Reading a minibinder interface on a YdeI/OmpD-associated protein

The surface covered here belongs to a bacterial YdeI/OmpD-associated family protein and combines strands, loops and short helical stretches. A 64-residue minibinder lies across it, mainly using its second helix. All structures and binding effects below are inferred by computation, not observed.

Target: MTDLGDNLAVWHGASESVEGVPAIRAEHVQAWRDWLSANSYTVPEIWLIIHDRGAGTPSVGFHDAIEHALCFGWVDSRAVRRDHDSVYVAFAPRHPSTVWGPASRRRAERMIEAGLMRPPGQHLIDQARAAGTWEAPKDARARS

Starting binder: MSIEEKIKEIAEEALRVAKENGFTEVEREFYLDRFEDVGGYFTERDLEIARELLKEVKEEAKKR

Predicted complex (target, then binder):
Amino acid sequence: MTDLGDNLAVWHGASESVEGVPAIRAEHVQAWRDWLSANSYTVPEIWLIIHDRGAGTPSVGFHDAIEHALCFGWVDSRAVRRDHDSVYVAFAPRHPSTVWGPASRRRAERMIEAGLMRPPGQHLIDQARAAGTWEAPKDARARS
Amino acid sequence: MSIEEKIKEIAEEALRVAKENGFTEVEREFYLDRFEDVGGYFTERDLEIARELLKEVKEEAKKR
Repeated sequence: MTDLGDNLAVWHGASESVEGVPAIRAEHVQAWRDWLSANSYTVPEIWLIIHDRGAGTPSVGFHDAIEHALCFGWVDSRAVRRDHDSVYVAFAPRHPSTVWGPASRRRAERMIEAGLMRPPGQHLIDQARAAGTWEAPKDARARS
Repeated sequence: MSIEEKIKEIAEEALRVAKENGFTEVEREFYLDRFEDVGGYFTERDLEIARELLKEVKEEAKKR
């Protein structure tokens, strides 16, 4: 049946869920960006099914998925094995107080330079800069 | 959670997953990205520890 948000079986290619959260497919980057554009403001979490490149099932790749999620203010959080050549990767909005790591900062910079950053992602970056959580501390030694 | 504890937690989860079934390509990418993203907060010693653990994860993932 067909109501988006009420039944996982009817969401765009989503016939699965993990822990009560819908799992969806995106065959390529534009499909993933289209989903994020339509849903990232209202959906609290989704699993993205990502296949290995040699699997024979079209799928956006992991690095593309996290780069474009960041543009919409979303982040990956955990991974659960789906089968021998695919994984569920959880995506949800990034919390505004989360400190940005070096990989995340480089990713954001690439997306800005490419003209692909969207307002929600830029807003989180602006907030992090204002709050002092954009730049990693110079010395992060554990104190024991 | 301290940064050192975050490194250990990531490494332990990655090793557990790899030992059970090896890694898919996506799992390898996921755990490598997490290591790299916490690395800018660590001392050189913490980074060396993380690199050593990452080598173990990569070696476990190569056992088919």

Every change is made in the binder. Each variant is compared with the template, the best design so far.

Problem: Loop residue Thr43 packs against target Arg141. What follows from changing threonine 43 to asparagine?

Solution: Predicted binding is about the same, and the template stays. Asn43 has no steady contact, so the packing seems dispensable.

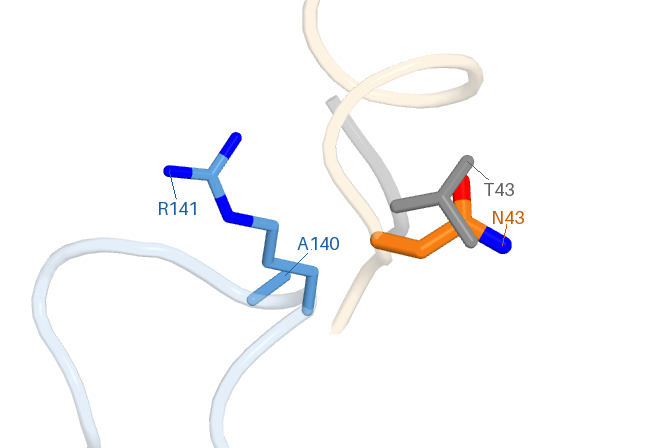
Threonine 43 to asparagine is overlaid near target Ala140 and Arg141, with the old side chain gray, the new one orange and target residues blue. In every panel, a dashed line is a polar contact in that particular model; the text goes by what most predictions agree on, which may be fewer bonds.

Problem: Glu9, in the first helix, has no steady target contact, while loop residue Tyr41 packs on target Val99, Ala136, Pro137 and Ala140. How does glutamate 9 to alanine with tyrosine 41 to aspartate fare?

Solution: The modelled interaction gets stronger, and this becomes the template. Ala9 makes no contact and Asp41 only grazes target Lys138. Binder Asn21 gains a backbone hydrogen bond to target Arg81, while binder Arg34 loses its bond to target Ser77. These shifts do not clearly explain the gain, and neither change can be credited alone.

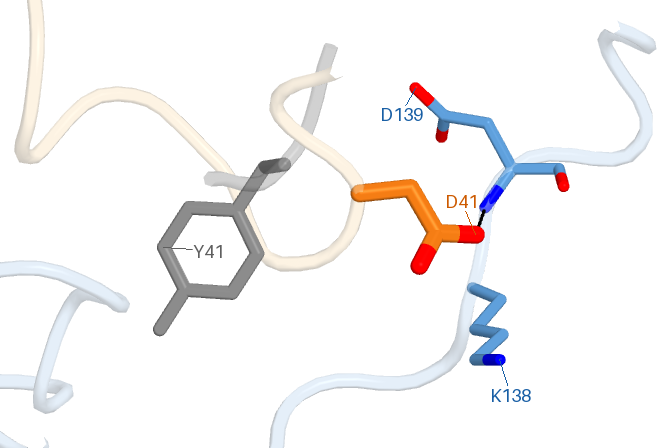
Tyrosine 41 to aspartate is overlaid near target Lys138 and Asp139.

Problem: Ala11, in the first helix, lacks steady target contact. What does alanine 11 to lysine do?

Solution: It is expected to enhance affinity and is carried forward. Lys11 also makes no contact. Binder Arg34 regains its bond, while binder Asn21, Thr24 and Glu27 lose interactions with target Arg81, including Glu27's salt bridge. The benefit may be indirect.

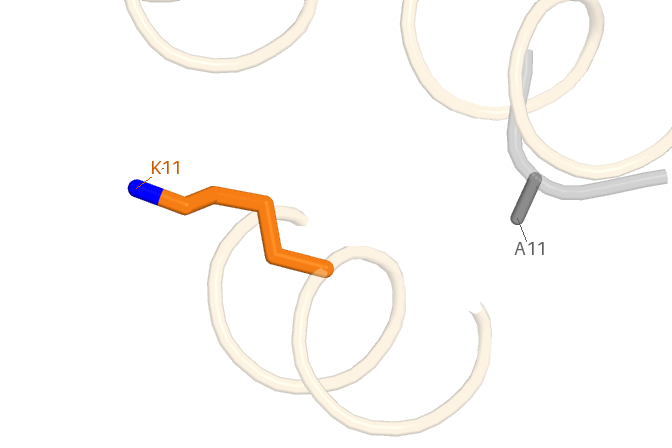
Alanine 11 to lysine is overlaid, with no target residue close enough to draw.

Problem: In the second helix, Glu25 makes a backbone hydrogen bond to target Asp52 and a salt bridge to Arg53; Glu27 packs on target Arg81 and Val87. What about glutamate 25 to leucine with glutamate 27 to tryptophan?

Solution: The pair is predicted to bind far worse, with no reliable placement on the target, and is dropped. Hydrophobic groups may suit these charged surroundings poorly, or tryptophan may be too bulky.

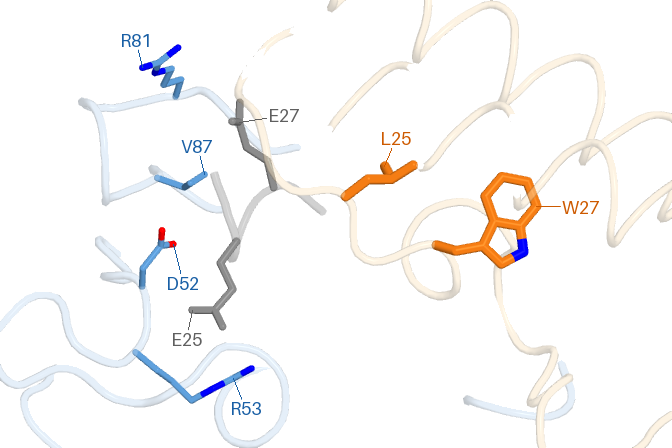
Glutamate 25 to leucine and glutamate 27 to tryptophan are laid onto the template's pose beside target Asp52, Arg53, Arg81 and Val87.

Problem: Further along that helix, Glu29 pairs with target Arg53 and packs on Phe62, while Asp37 hydrogen-bonds to target Ala103 and Ser104. What is the effect of glutamate 29 to arginine with aspartate 37 to asparagine?

Solution: The modelled interaction holds level, and the template stays. Arg29 loses the salt bridge but still packs on Phe62. Asn37 keeps the hydrogen bonds, suggesting that shape matters more than charge there.

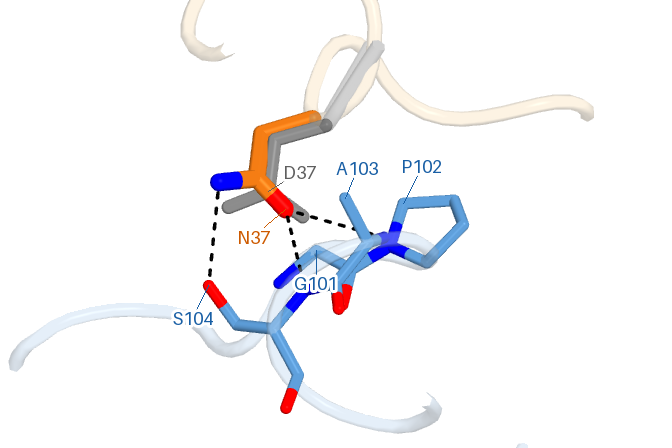
Aspartate 37 to asparagine is shown with target Gly101, Pro102, Ala103 and Ser104.

Problem: Glu25 engages target Asp52 and Arg53, and Asp37 sits against target Gly101, Ala103 and Ser104. How does glutamate 25 to valine with aspartate 37 to glutamate compare?

Solution: A large loss of affinity is expected, and the variant, lacking a dependable pose, is discarded. Valine cannot form a salt bridge, and glutamate may overreach the hydrogen bonds that aspartate fits. Either could be responsible.

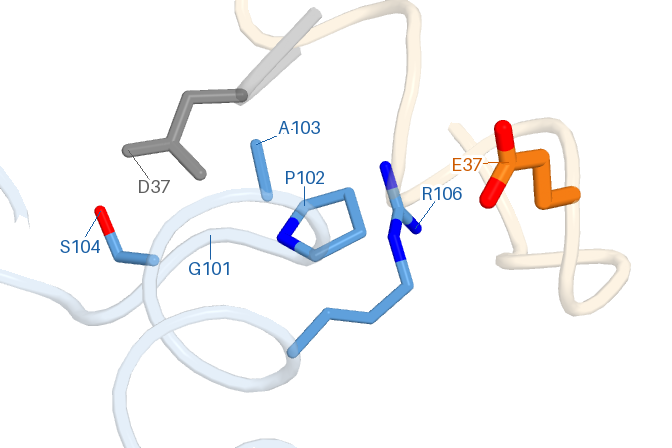
Aspartate 37 to glutamate is laid onto the template's pose near target Gly101, Ala103 and Ser104.

Problem: Midway along the second helix, Phe30 packs on target Phe62 and Asp76 through Ala79, while Asp33 touches Phe62 and pairs with target Arg107. What comes of phenylalanine 30 to methionine with aspartate 33 to glutamate?

Solution: The variant is predicted to bind worse and is set aside. Glu33 keeps the salt bridge and adds contacts with target His63 and Ile66, but Met30 reaches only Phe62 and Ala79. Losing the broad ring plausibly outweighs those additions, though the changes are not separated.

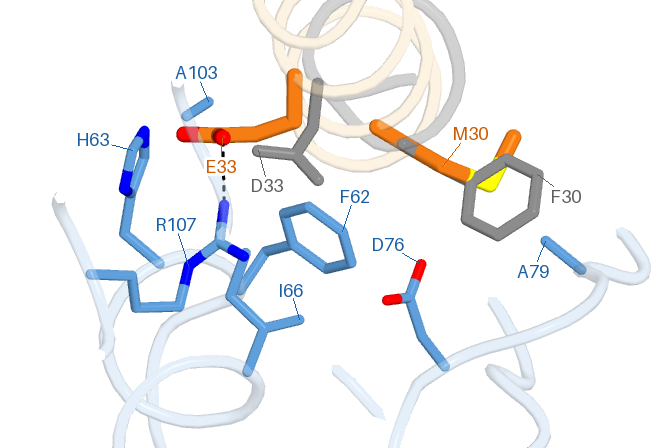
Phenylalanine 30 to methionine and aspartate 33 to glutamate are shown with target Phe62, His63, Ile66, Ala79 and Arg107.

Problem: Phe30 lies between target Phe62 and the strand carrying Asp76. What happens with phenylalanine 30 to glutamate?

Solution: This is expected to hurt severely, and the template stays. No trustworthy pose emerges, probably because a charge near Asp76 replaces a well-packed ring.

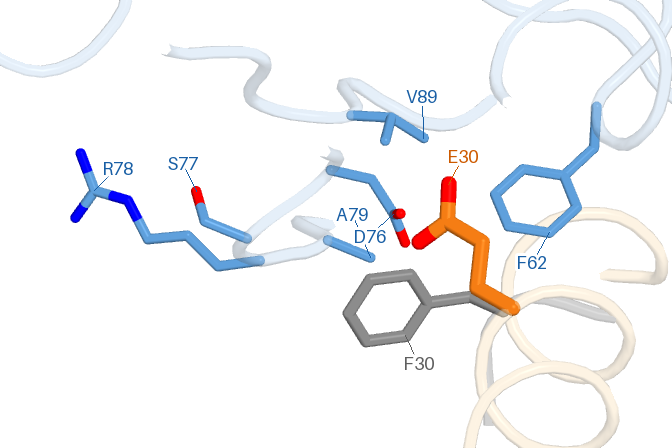
Phenylalanine 30 to glutamate is laid onto the template's pose among target Phe62, Asp76, Ser77, Arg78 and Ala79.

Problem: Glu25 pairs with target Arg53 but lies near the like-charged Asp52. What does glutamate 25 to lysine do?

Solution: Expected affinity barely moves, and the change is not kept. Lys25 retains only the backbone hydrogen bond to Asp52, and binder Glu29 also loses its Arg53 salt bridge. Pairing with Arg53 appears optional, or relief of the repulsion from Asp52 compensates.

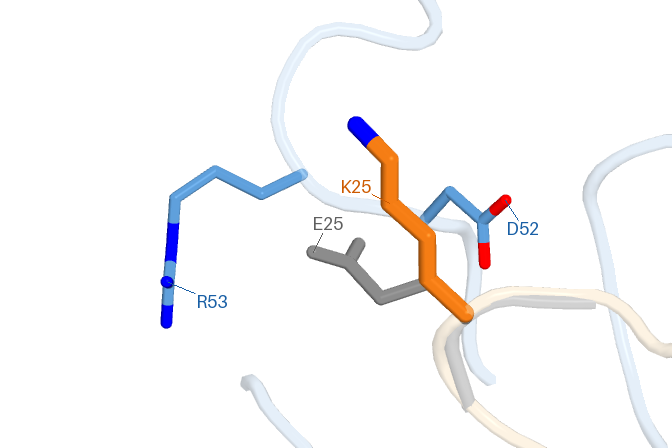
Glutamate 25 to lysine is shown beside target Asp52 and Arg53.

Problem: Gly40, in the loop after the second helix, brushes target Pro102. How does glycine 40 to glutamate fare?

Solution: The change is expected to help, and it enters the template. Glu40 packs on Pro102 and forms a salt bridge with target Arg106, while binder Glu36 gains a backbone hydrogen bond with target Ala103. The new side chain likely secures this end of the interface.

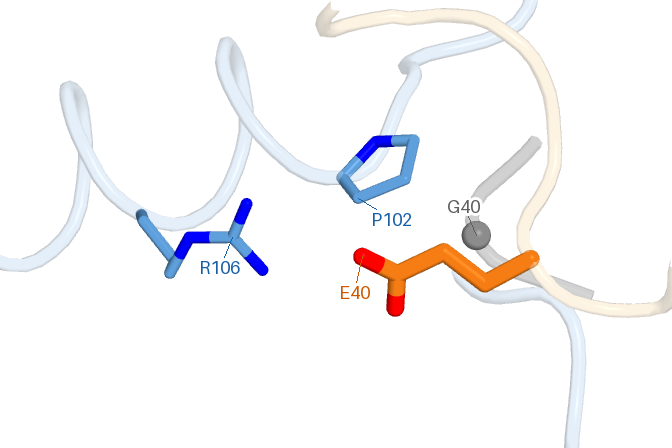
Glycine 40 to glutamate is shown with target Pro102 and Arg106.

Problem: Phe30 rests on target Phe62, Ser77, Arg78 and Ala79. What follows from phenylalanine 30 to aspartate?

Solution: The modelled interaction gets much weaker, so the template stays. Asp30 keeps only the Phe62 packing and sits near target Asp76. Lost packing and charge repulsion probably combine.

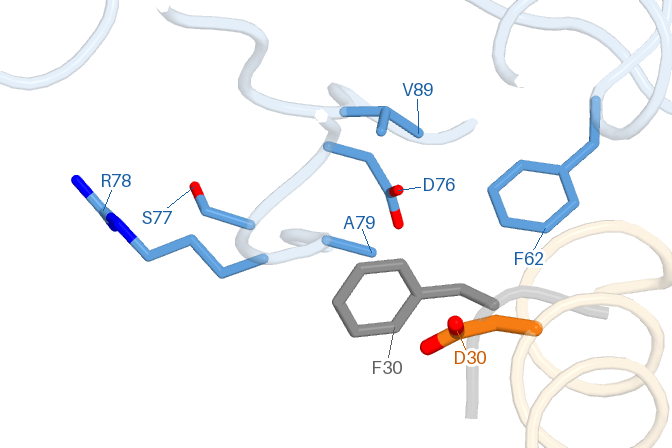
Phenylalanine 30 to aspartate is shown with target Phe62, Asp76, Ser77, Arg78 and Ala79.

Problem: Loop residue Val38 has only glancing contact with target Pro102. What about valine 38 to isoleucine?

Solution: Predicted binding is essentially unchanged, and valine remains. Ile38 also just skims Pro102, so the extra carbon seems to find little to pack against.

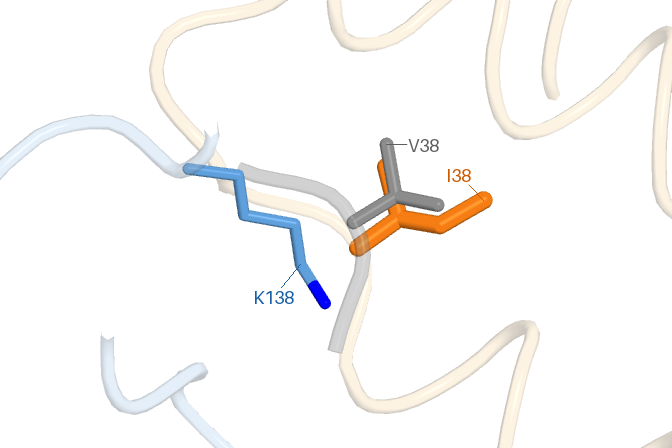
Valine 38 to isoleucine is shown near target Lys138.

Problem: Asn21, in the first helix, has no steady target contact in this template. What does asparagine 21 to histidine do?

Solution: It is expected neither to help nor to hurt, and is left out. His21 likewise makes no lasting contact.

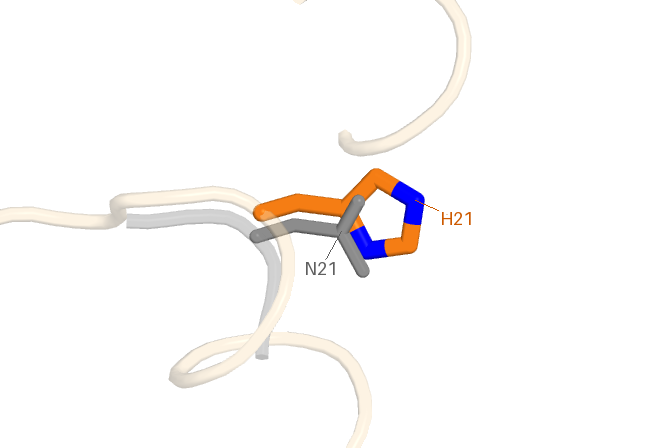
Asparagine 21 to histidine is shown, with no target residue close enough to draw.

Problem: Glu36, late in the second helix, shares a backbone-to-backbone hydrogen bond with target Ala103. How does glutamate 36 to valine compare?

Solution: It is expected to reduce affinity and is not adopted. Val36 hardly meets Ala103, and binder Asp37 loses its bond to the backbone of target Ser104. Valine, branched next to the backbone and poorly suited to helices, may shift this turn.

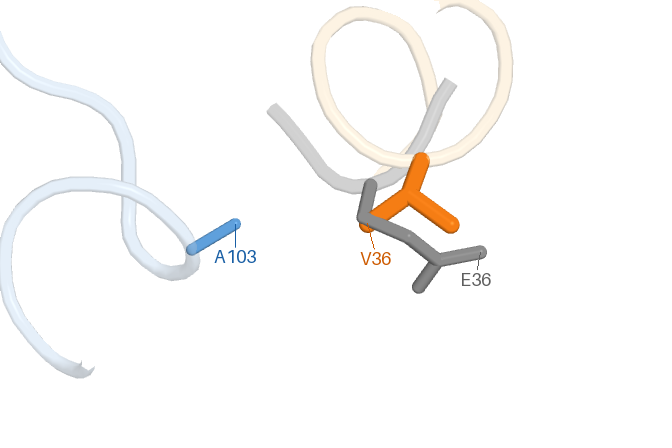
Glutamate 36 to valine is shown beside target Ala103.

Problem: Phe30 spans target Phe62 and the Ser77 to Ala79 strand. What is the effect of phenylalanine 30 to valine?

Solution: The variant is predicted to bind worse, and phenylalanine stays. Val30 touches Phe62 and Ala79 but misses Ser77 and Arg78. The loss is smaller than with the acids, suggesting that the site wants both nonpolar character and size.

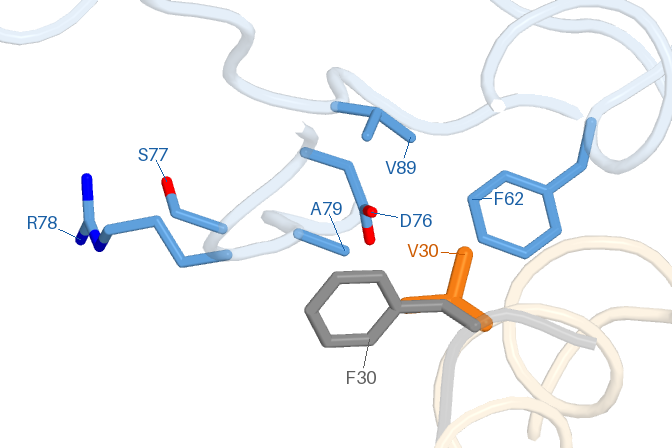
Phenylalanine 30 to valine is shown with target Phe62, Ser77, Arg78 and Ala79.

Problem: Glu29 pairs with target Arg53 and packs on Phe62 and His63. What comes of glutamate 29 to isoleucine?

Solution: The modelled interaction gets weaker, and the change is dropped. Ile29 touches only Phe62, and binder Val26 loses its packing on that ring. The Arg29 variant also lacked the salt bridge yet held level, so isoleucine's branched, nonpolar side chain is the likelier cause.

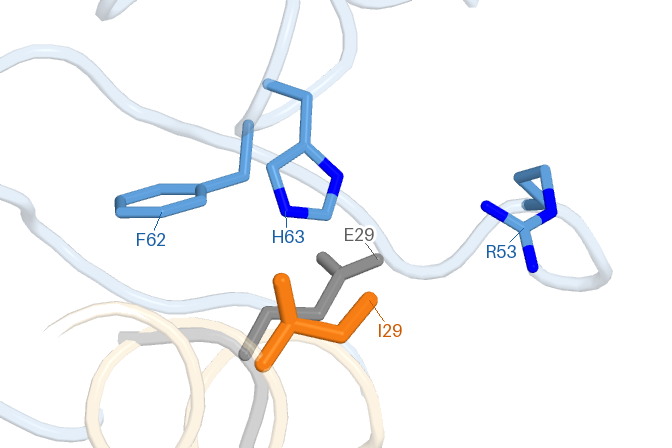
Glutamate 29 to isoleucine is shown with target Arg53, Phe62 and His63.

Problem: Asp33 pairs with target Arg107 and packs on Phe62 and His63, while Val38 grazes target Pro102. What happens with aspartate 33 to asparagine plus valine 38 to isoleucine?

Solution: Expected affinity stays similar, and the template stands. Asn33 still packs on Phe62 and hydrogen-bonds to Arg107, while Ile38 remains marginal. A neutral partner for Arg107 appears sufficient.

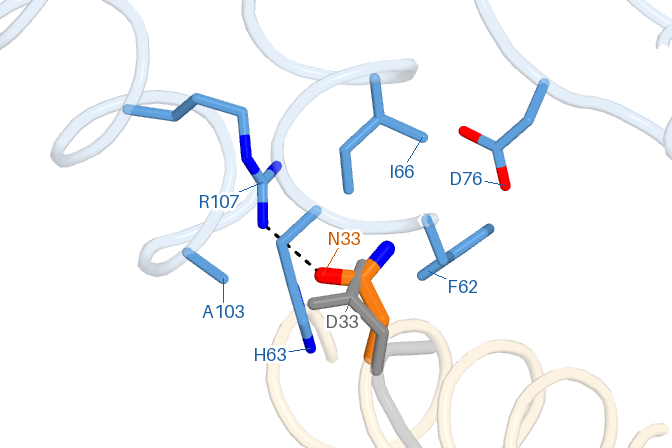
Aspartate 33 to asparagine is shown with target Phe62, His63 and Arg107.

Problem: Glu27 packs on target Arg81 and Val87 and forms a salt bridge with Arg81. How does glutamate 27 to asparagine fare?

Solution: Predicted binding is far worse, with no credible pose, so glutamate stays. Shorter, neutral asparagine probably sacrifices both reach and attraction. An earlier template lacked the salt bridge, so that bond alone may not explain the loss.

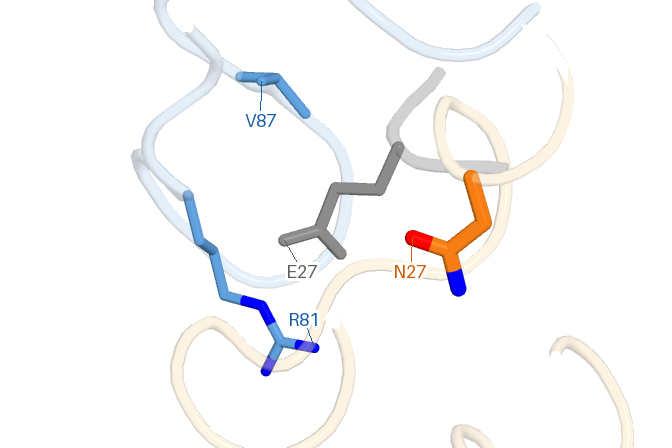
Glutamate 27 to asparagine is laid onto the template's pose beside target Arg81 and Val87.

Problem: Loop residue Phe23 lightly touches target Arg81, and Glu25 engages target Asp52 and Arg53. What follows from phenylalanine 23 to glutamate with glutamate 25 to histidine?

Solution: The pair is expected to reduce affinity sharply and is discarded; its placement is uncertain. Phe23 may support the binder's own fold, or histidine may fit poorly, but the contacts cannot settle this.

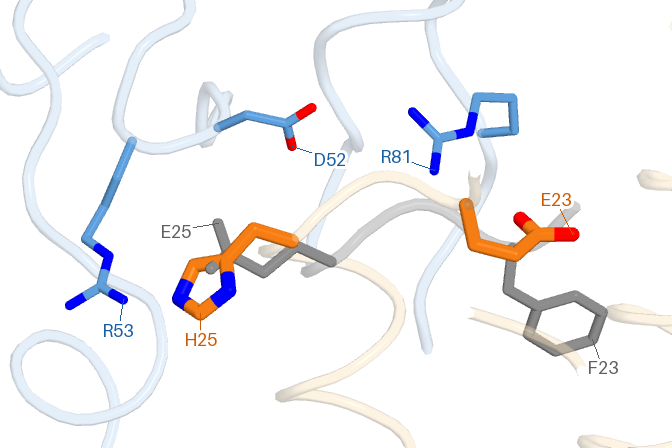
Phenylalanine 23 to glutamate and glutamate 25 to histidine are shown with target Asp52, Arg53 and Arg81.

The best design carries glutamate 9 to alanine, alanine 11 to lysine, glycine 40 to glutamate and tyrosine 41 to aspartate. It is predicted to bind far better than the start, with a confidently modelled interface.

Final binder: MSIEEKIKAIKEEALRVAKENGFTEVEREFYLDRFEDVGEDFTERDLEIARELLKEVKEEAKKR

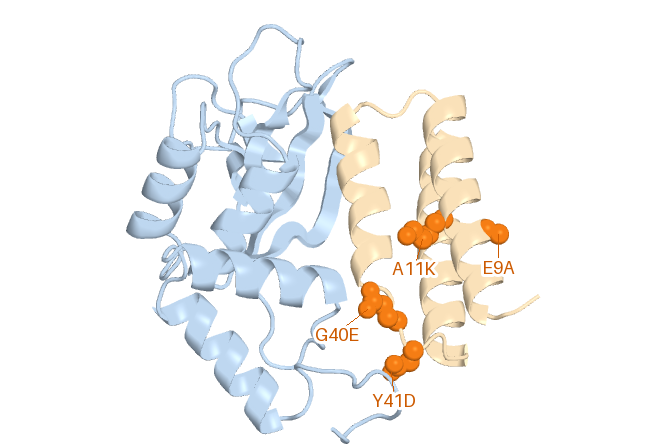
The final complex has the target in pale blue, the binder in pale orange and the changed side chains as orange spheres.

The predictions favor a large aromatic side chain at binder position 30, between target Phe62 and the Ser77 to Ala79 strand; smaller residues fare worse, and acids worst. They favor glutamate at 27 against target Arg81 and Val87, and at 40 beside target Pro102 and Arg106. Binder Val26, never varied, packs on target Ile50, Phe62 and Val87.

Binder positions 33 and 37 appear to need short hydrogen-bonding side chains, aspartate or asparagine, facing target Arg107 and the Ala103 and Ser104 backbone respectively. Long polar residues of either charge seem acceptable at binder positions 25 and 29. The predictions argue against isoleucine at 29, valine at 36 and asparagine at 27. Leucine, valine or histidine at 25, tryptophan at 27, and glutamate at 23, 33 or 37 also call for caution, though each appears only alongside another change.